# Notebook: a three-helix minibinder against an FMN reductase-like domain

The target was an NADPH-dependent FMN reductase-like domain-containing protein from Pseudomonadota. The starting design was a 66-residue minibinder that met it through helix 2, helix 3 and the loop between them. Every structure and every outcome below was computed; nothing was measured at the bench.

Target sequence: MTSVLLFAGSVRRGAFSRRLAAAAGLAVARYGGKPTMIDLADYEAPLYNADIEDSDGIPQGVLDFRRLVATHDALCLATPEYNGGMTPILLNMFCWASRPSPTDDFGAVFQGKPVALMASSPGRLGGVRVIPRLRDAVCELGMVPVPGFASVGNAAQAFSENGDLSDEQLAQGLNGLVQRLVNRAG

Starting design: SEEVFEEFEDELSELSSEEQKEIEEIASNFFHFLSGSDGSGSEEEEELDKILVRKFIKILIEVRKQ

Structure prediction before any mutation:
């Protein structure tokens, strides 16, 4: 059974990217995968700073996140677009989690990891501009994006009362993306 | 979330103890993710979260019975 780690680039309650990650988690389960949903707020780390790394080492929250990445077959992430790029919390975790750890044996935890990329925004573009930048970042870390992406615009009106994407084509696209992820990692 | 999980007691009894624990773990993770790390939220947001968790548990059970 393919294990998929899902998280959002936002930690605020009600964030649209969190709702999108939740819809993807339902799709993972629907395709026979094991979804693990995490909140990056539970994995505390200061803003990355090499002086902090030198003096204090890698924060425990980062080590815990690294363990989750290492023990899951695939990643699925959703982010809002901040100034065309990913959120500070997501970028910060990538900065920390890519550092070599002297206290765990997981090595380069992102290397070869299949990943599905998703974005959302309240505007009509759905955070589509962050996708190429996110793709570049995850590839630099050694991840392998599956083909395609999910981009959900007008996010305040995009989810039905039961959490599904209301637009049938967007929902089918999300399901296809997740199916490709589960199949690629399986 | 335990209240939602109890709604499926009969269907869950048809699965192994290991499968039941796995579904509970997955559903608990999902509910925690929806409600946020501090667990705060309005009554309306909490009710929506429960709707999603029920749907999630149903899917997890259905897939394992196949």
């Amino acid at each position: 059974m393919t294990s998929v780690l899902l998280f959002a680039g936002s930690v605020r309650r009600g964030a649209f990217s969190r709702r999108l990650a939740a819809a993807a988690g339902l799709a993972v389960a629907r395709y026979g995968g094991k979804p693990t949903m995490i909140d990056l707020a539970d994995y505390e780390a200061p803003l990355y700073n090499a002086d902090i790394e030198d003096s204090d080492g890698i924060p425990q929250g980062v080590l815990d996140f690294r363990r989750l990445v290492a023990t899951h077959d695939a990643l699925c992430l959703a982010t809002p677009e901040y100034n065309g790029g990913m959120t500070p919390i997501l970028l910060n975790m990538f900065c920390w989690a890519s550092r070599p750890s002297p206290t765990d044996d997981f090595g380069a935890v992102f290397q070869g990891k299949p990943v599905a990329l998703m974005a959302s925004s309240p505007g009509r573009l759905g955070g589509v501009r962050v996708i190429p930048r996110l793709r570049d970042a995850v590839c630099e870390l050694g991840m392998v994006p599956v083909p395609g992406f999910a981009s959900v615009g007008n996010a305040a009106q995009a989810f039905s009362e039961n959490g599904d994407l209301s637009d049938e084509q967007l929902a089918q696209g999300l399901n296809g993306l997740v199916q490709r992820l589960v199949n690629r990692a399986g | 979330s335990e209240e939602v999980f109890e709604e499926f007691e009969d269907e869950l009894s048809e699965l192994s103890s290991e499968e039941q624990k796995e579904i509970e773990e997955i559903a608990s993770n999902f509910f925690h993710f929806l409600s946020g790390s501090d667990g705060s939220g309005s009554e309306e947001e909490e009710e929506l979260d429960k709707i999603l968790v029920r749907k999630f548990i149903k899917i997890l059970i259905e897939v394992r019975k196949q």

In the starting pose, the binder's helix 2 laid Phe30 on the target's Ala22, Leu26 and Met37, and Phe33 on Arg18, Ala21, Met37 and Ile38. Helix 3 set Phe56, Ile59 and Leu60 along a target helix around Ala29. Charged residues worked at the edges: the binder's Glu45 and Asp49 paired with the target's Arg13, and Lys55 with Asp164. This design was the first parent sequence.

## Trial 1: glutamate 46 to tyrosine, leucine 52 to threonine, phenylalanine 56 to arginine

For this triple variant, affinity for the target was predicted to fall far below that of the parent sequence, which was kept. All three positions lie on helix 3. Phe56 had packed on the target's Gly25, Leu26, Ala29 and Pro35; Arg56 kept only Leu26 from that set, adding Ala22 and hydrogen bonds to the backbones of Ala22 and Asn162. Thr52 held Asn162 but lost Gly163, and Tyr46 found no lasting contact. Putting a charge where an aromatic ring had covered nonpolar residues probably hurt, though the three substitutions were not separated.

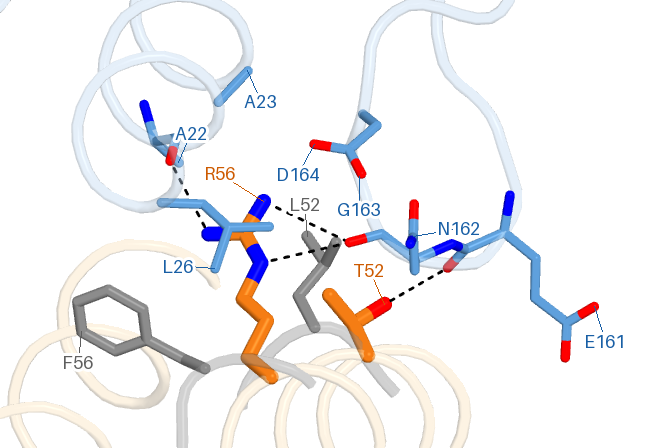
Phenylalanine 56 to arginine and leucine 52 to threonine, near the target's Ala22, Leu26, Glu161 and Asn162; old side chains are gray, new ones orange and target residues blue. These views use one predicted model apiece and draw its polar contacts as dashes; only those that persist from model to model count as bonds in the text.

## Trial 2: isoleucine 51 to asparagine

With this substitution on helix 3, the overall complex was predicted to be just as tightly bound, and the parent sequence stayed. Ile51 had packed on the target's Asn162, whereas Asn51 held no steady contact. The binder's Glu45 also stopped packing on Arg13. Since the outcome was level, the Ile51 contact probably contributed little.

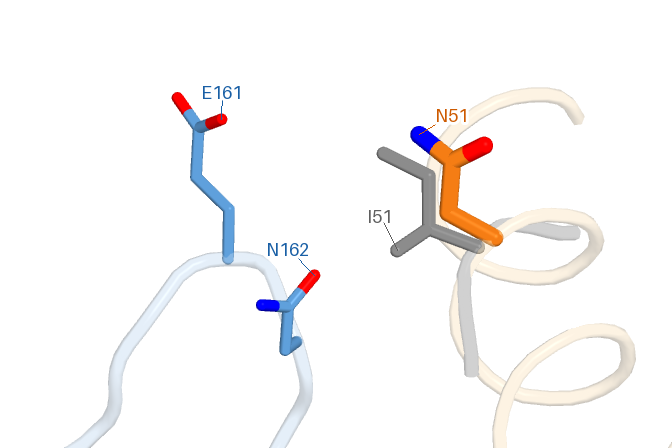
Isoleucine 51 to asparagine, with the target's Glu161 and Asn162.

## Trial 3: leucine 60 to glutamate

This substitution near the end of helix 3 was predicted to render the binder less potent than the parent sequence, which was retained. Leu60 had packed on the target's Ala29; Glu60 only grazed Ala29 and Gly33. Elsewhere, Lys55 gained a hydrogen bond to the backbone of Asn162, while Leu52 lost its packing there. A likely reason is that a charged side chain is a poor partner for small, nonpolar Ala29.

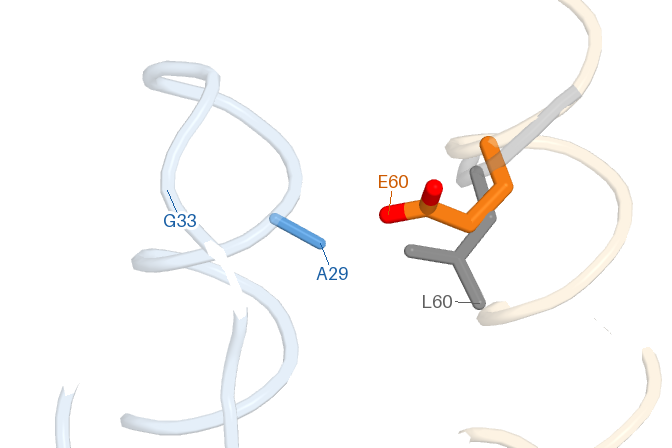
Leucine 60 to glutamate, beside the target's Ala29 and Gly33.

## Trial 4: leucine 34 to asparagine, glutamate 45 to phenylalanine, isoleucine 59 to leucine

Modelled together, these substitutions appeared to impair binding to the target severely, so the parent sequence did not change. Leu34, on helix 2, had made only marginal contact. On helix 3, Glu45 had formed a salt bridge with the target's Arg13, and Ile59 had packed on Ala29 and Arg30. The variant's placement was too uncertain for its new contacts to be read. Phe45 did remove a negative charge facing Arg13, which may have contributed, but the trial cannot apportion blame.

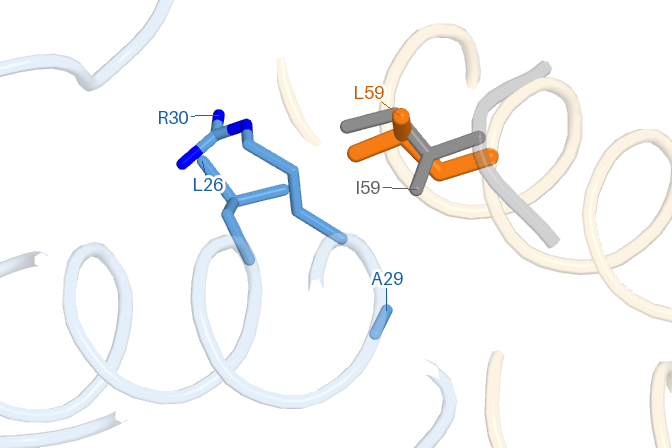
Isoleucine 59 to leucine, near the target's Leu26, Ala29 and Arg30.

## Trial 5: glutamate 22 to proline, serine 35 to phenylalanine, serine 40 to aspartate

For this variant, predicted affinity for the target fell relative to the parent sequence, which was kept. Glu22, on helix 2, had packed on the target's Lys34; Pro22 had no steady partner. Ser35, at the end of that helix, and Ser40, in the loop, had each offered a backbone hydrogen bond to Arg13, and both replacements merely skimmed it. Phe33 also lost Ala21, though Leu48 gained packing on Arg19. Proline tends to disrupt helices, a possible factor that this combination could not isolate.

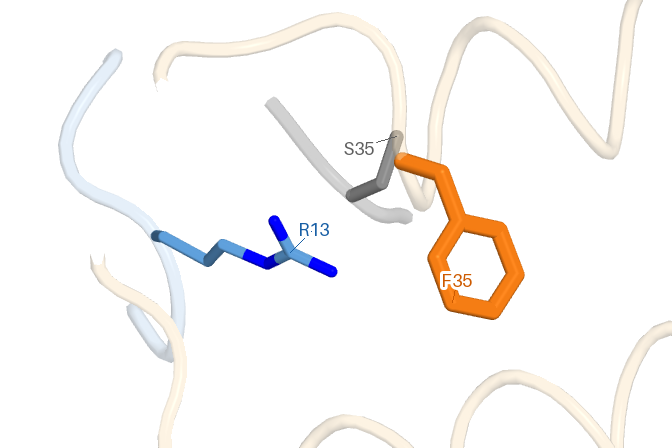
Serine 35 to phenylalanine, next to the target's Arg13.

## Trial 6: glutamate 22 to aspartate, serine 40 to aspartate, glutamate 46 to lysine

With these three substitutions, the complex was predicted to be about as tightly bound as before, and the parent sequence remained. Asp22 formed a salt bridge with the target's Lys34, where Glu22 had packed. Asp40 again lost the loop's backbone hydrogen bond to Arg13, and Lys46 on helix 3 had no steady partner. Keeping a negative charge opposite Lys34 probably made the change at position 22 easy to tolerate.

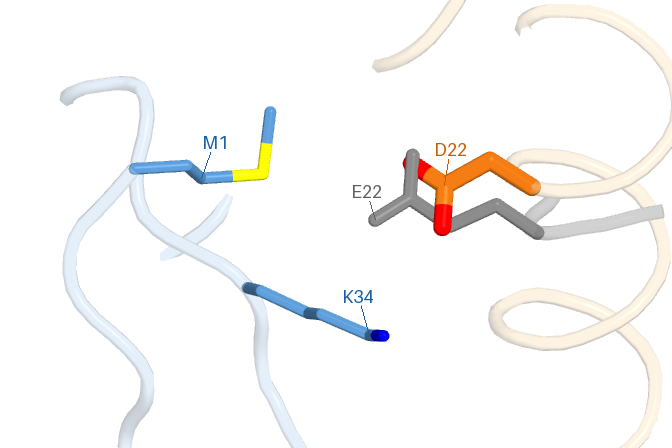
Glutamate 22 to aspartate, with the target's Met1 and Lys34.

## Trial 7: phenylalanine 30 to glutamine, glutamate 45 to serine, leucine 48 to lysine

Together, these substitutions were predicted to render the binder far less potent than the parent sequence, which stayed in place. Phe30 had packed on the target's Ala22, Leu26 and Met37 from helix 2. On helix 3, Glu45 had bridged to Arg13, and Leu48 had lightly touched Glu161 and Gly163. No trustworthy pose emerged for the variant. Gln30 gave up an aromatic ring against nonpolar residues and Ser45 gave up a charge; either loss could have mattered.

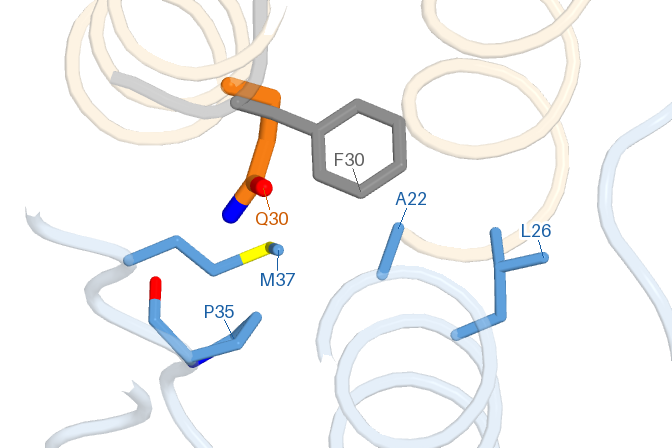
Phenylalanine 30 to glutamine, near the target's Ala22, Leu26, Pro35 and Met37.

## Trial 8: phenylalanine 30 to tyrosine

This single substitution on helix 2 appeared, in the model, to enhance binding to the target, and it was carried forward into a new parent sequence. Tyr30 still packed on the target's Ala22 and Met37 and added a hydrogen bond to the backbone of Ala22. Its packing on Leu26 weakened, and two hydrogen bonds elsewhere, from His32 to Asp42 and from Ser37's backbone to Asp39, disappeared. The likely benefit was an aromatic ring that could also make a polar contact.

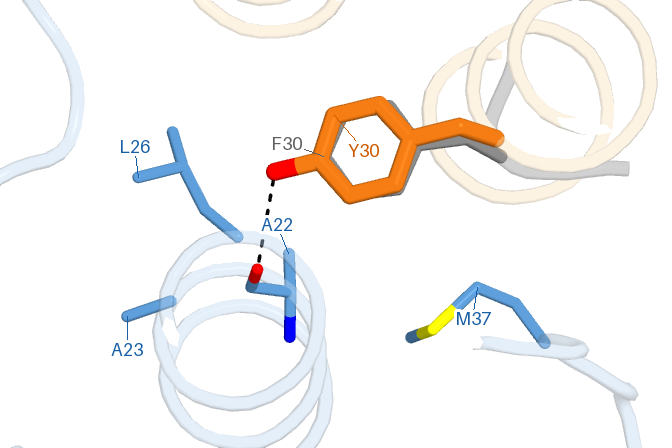
Phenylalanine 30 to tyrosine, with the target's Ala22, Ala23, Leu26 and Met37.

## Trial 9: phenylalanine 33 to tryptophan

For this variant, predicted affinity for the target stayed level with the parent sequence, which was not replaced. From helix 2, Phe33 had packed on the target's Arg18, Ala21, Ala22, Met37 and Ile38. Trp33 kept all five, reached Asp39 and added a hydrogen bond to the backbone of Ile38; meanwhile, the binder's Ile59 lost Leu26. The larger aromatic ring evidently fitted, but the contacts do not show why the extra ones brought no predicted gain.

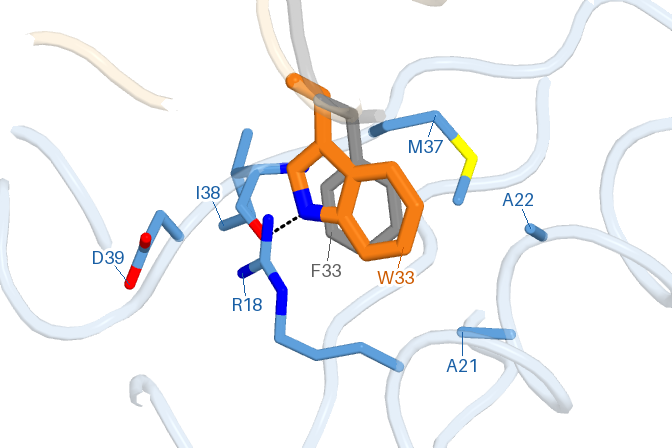
Phenylalanine 33 to tryptophan, among the target's Arg18, Ala21, Ala22, Met37, Ile38 and Asp39.

## Trial 10: aspartate 38 to tyrosine, isoleucine 51 to threonine, isoleucine 59 to valine

With this trio, the complex was predicted to be more loosely bound, and the parent sequence was kept. Tyr38, in the loop, only brushed the target's Val11, where Asp38 had touched nothing steadily. On helix 3, Thr51 still packed on Asn162, and Val59 still covered Leu26, Ala29 and Arg30. His32 even regained its hydrogen bond to Asp42. The contacts do not explain the decline.

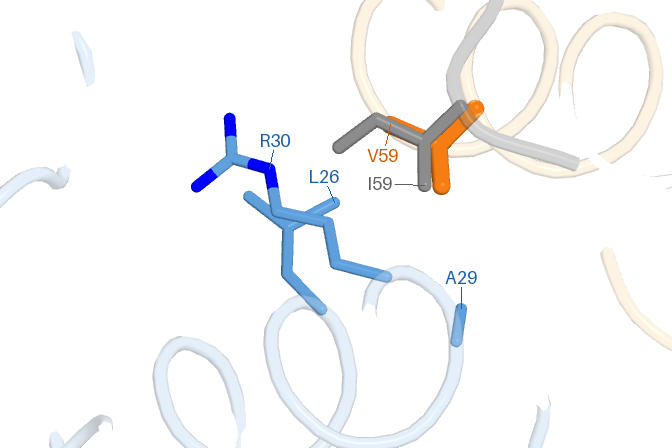
Isoleucine 59 to valine, with the target's Leu26, Ala29 and Arg30.

## Trial 11: glycine 36 to leucine, phenylalanine 56 to tyrosine, valine 63 to proline

These substitutions were predicted to render the binder far less potent than the parent sequence, which was retained. Gly36, in the loop, had barely met the target's Arg18. On helix 3, Phe56 had packed on Leu26, Ala29 and Pro35, and Val63 on Arg30. The model could not settle on a dependable pose. Proline within a helix is a plausible source of trouble, but the other two changes came with it.

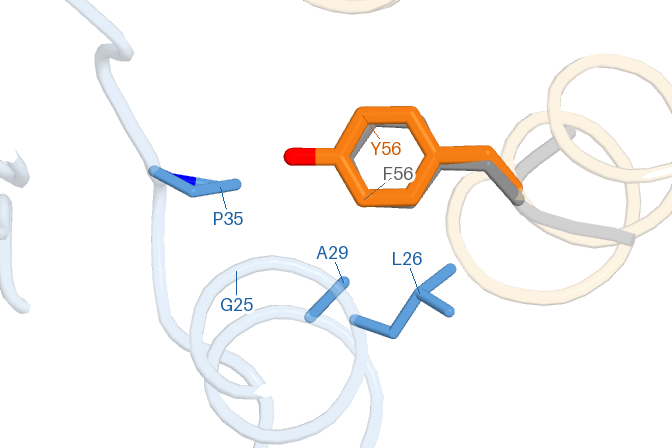
Phenylalanine 56 to tyrosine, near the target's Gly25, Leu26, Ala29 and Pro35.

## Trial 12: phenylalanine 33 to arginine

Modelled alone, this helix 2 substitution appeared to impair binding to the target severely, leaving the parent sequence as it was. Phe33 had packed on the target's Arg18, Ala21, Ala22, Met37 and Ile38. With Arg33, the binder's position became too doubtful to assign contacts. The likely problem was a positive charge replacing an aromatic ring beside nonpolar residues and the positively charged Arg18.

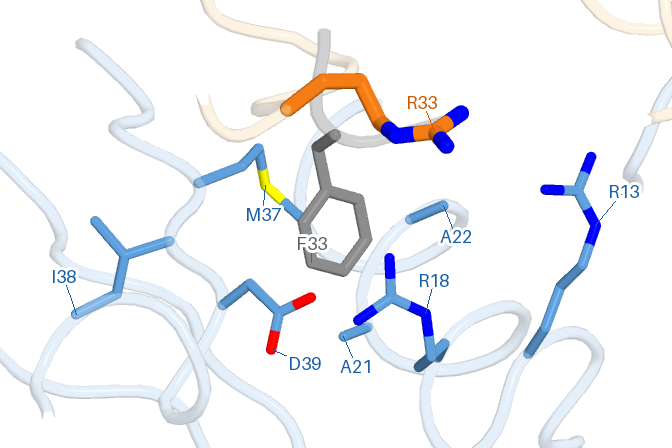
Phenylalanine 33 to arginine, the variant laid onto the earlier design's pose, with the target's Arg18, Ala21, Ala22, Met37 and Ile38.

## Trial 13: isoleucine 26 to glutamine, phenylalanine 33 to tyrosine, lysine 55 to arginine

For this variant, predicted affinity for the target rose, and all three substitutions passed into the new parent sequence. On helix 2, Gln26 only lightly met the target's Lys34 and Pro35, on which Ile26 had packed. Tyr33 lost Ala21 but kept its other packing and added a side-chain hydrogen bond to the backbone of Arg18. On helix 3, Arg55 kept the salt bridge with Asp164 and gained a hydrogen bond to the backbone of Asn162, despite the like charge of nearby Arg30. The added polar contacts may have helped, but no single change can claim the gain.

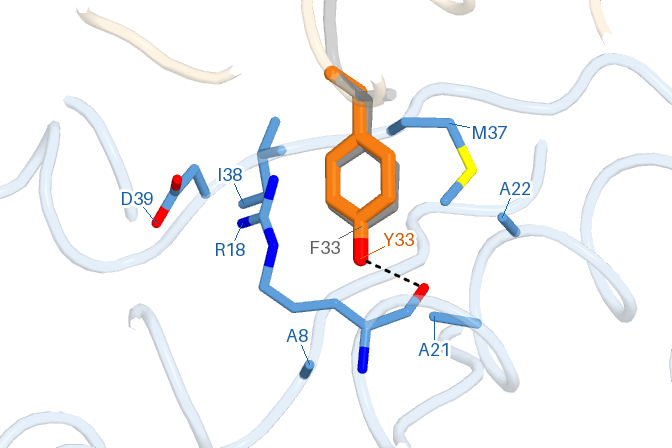
Phenylalanine 33 to tyrosine, with the target's Arg18, Ala22, Met37 and Ile38 among the residues drawn.

## Trial 14: tyrosine 33 to glycine, leucine 34 to glutamate, leucine 48 to methionine

With these substitutions, the complex was predicted to be far more loosely bound, so the parent sequence stood. The binder shifted on the target. Gly33 and Glu34, on helix 2, merely approached Asp42; Tyr33's packing and Leu34's backbone hydrogen bond to Arg13 were gone. Met48, on helix 3, made only slight contacts. Tyr30 picked up Gly25 and Pro35 but lost its packing on Ala22, and Asn29 let go of Met37. Losing the aromatic side chain at position 33 probably contributed, though the trial did not isolate it.

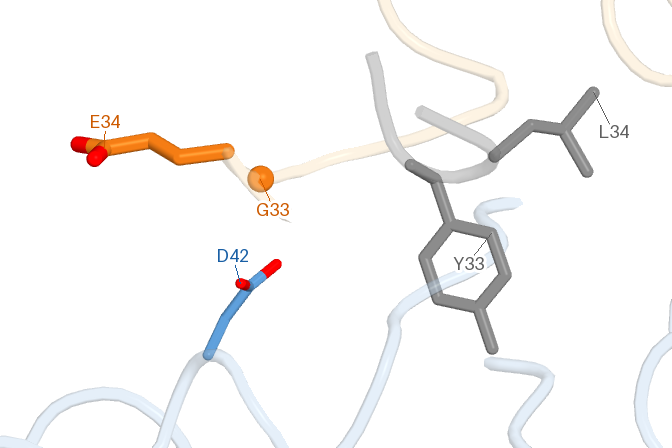
Tyrosine 33 to glycine and leucine 34 to glutamate, the old binder laid onto the new pose, with the target's Asp42.

## Trial 15: serine 42 to threonine

This loop substitution was predicted to render the binder as potent as the parent sequence, which was kept. Neither Ser42 nor Thr42 had a steady target contact. A small, conservative change away from the interface would be expected to matter little.

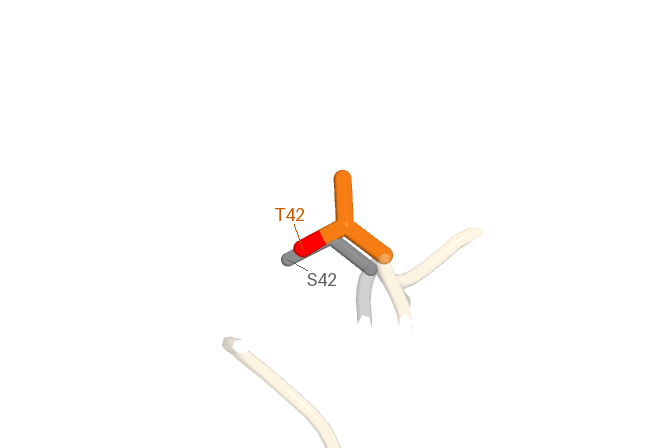
Serine 42 to threonine, with no target residue close enough to be drawn.

## The final design

The best design overall was the parent sequence established in trial 13. It differed from the start by Gln26, Tyr30, Tyr33 and Arg55, and was predicted to bind better than the starting design, in a confidently modelled pose.

Final design: SEEVFEEFEDELSELSSEEQKEIEEQASNYFHYLSGSDGSGSEEEEELDKILVRRFIKILIEVRKQ

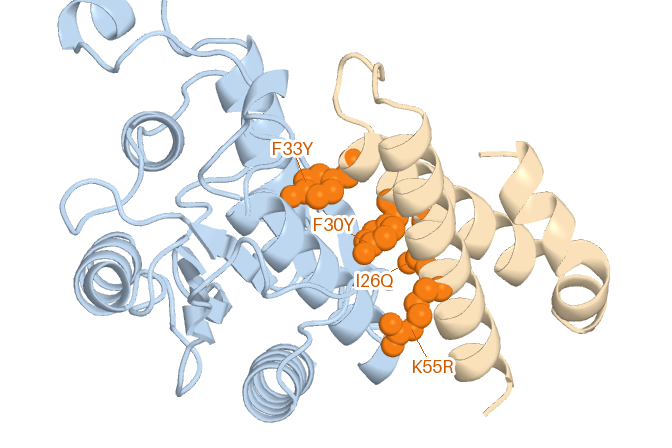
The whole final complex, with the target in pale blue, the binder in pale orange and the side chains that differ from the start as orange spheres.

## What this target wants from a binder

The predictions favored aromatic side chains at binder positions 30 and 33, facing the target's Ala22, Met37 and their neighbors. At 30, tyrosine alone was predicted to improve on phenylalanine. At 33, tryptophan alone held level and tyrosine belonged to a favorable trio, while arginine alone was strongly disfavored. Glutamine at 30 and glycine at 33 appeared only in poor combinations, so their separate costs remain uncertain.

Along helix 3, the predictions favored nonpolar side chains against the target's Leu26, Ala29 and Arg30. Glutamate at 60 was unfavorable on its own. Replacements at 56 and 59 also fared poorly, but always in company, so keeping Phe56 and Ile59 is the cautious choice.

Charge appeared useful at the rim. Glu45 and Asp49 faced Arg13, and both replacements of Glu45 came in strongly disfavored combinations; Asp49 was never tested. Arginine at 55 could pair with Asp164, and a negative side chain at 22 suited Lys34. Positions 42 and 51 looked more forgiving: threonine at 42 and asparagine at 51 each held level alone. The clearest things to avoid were a positive charge at 33 and a negative one at 60. Proline within the helices also deserves caution, although it was tried only alongside other changes.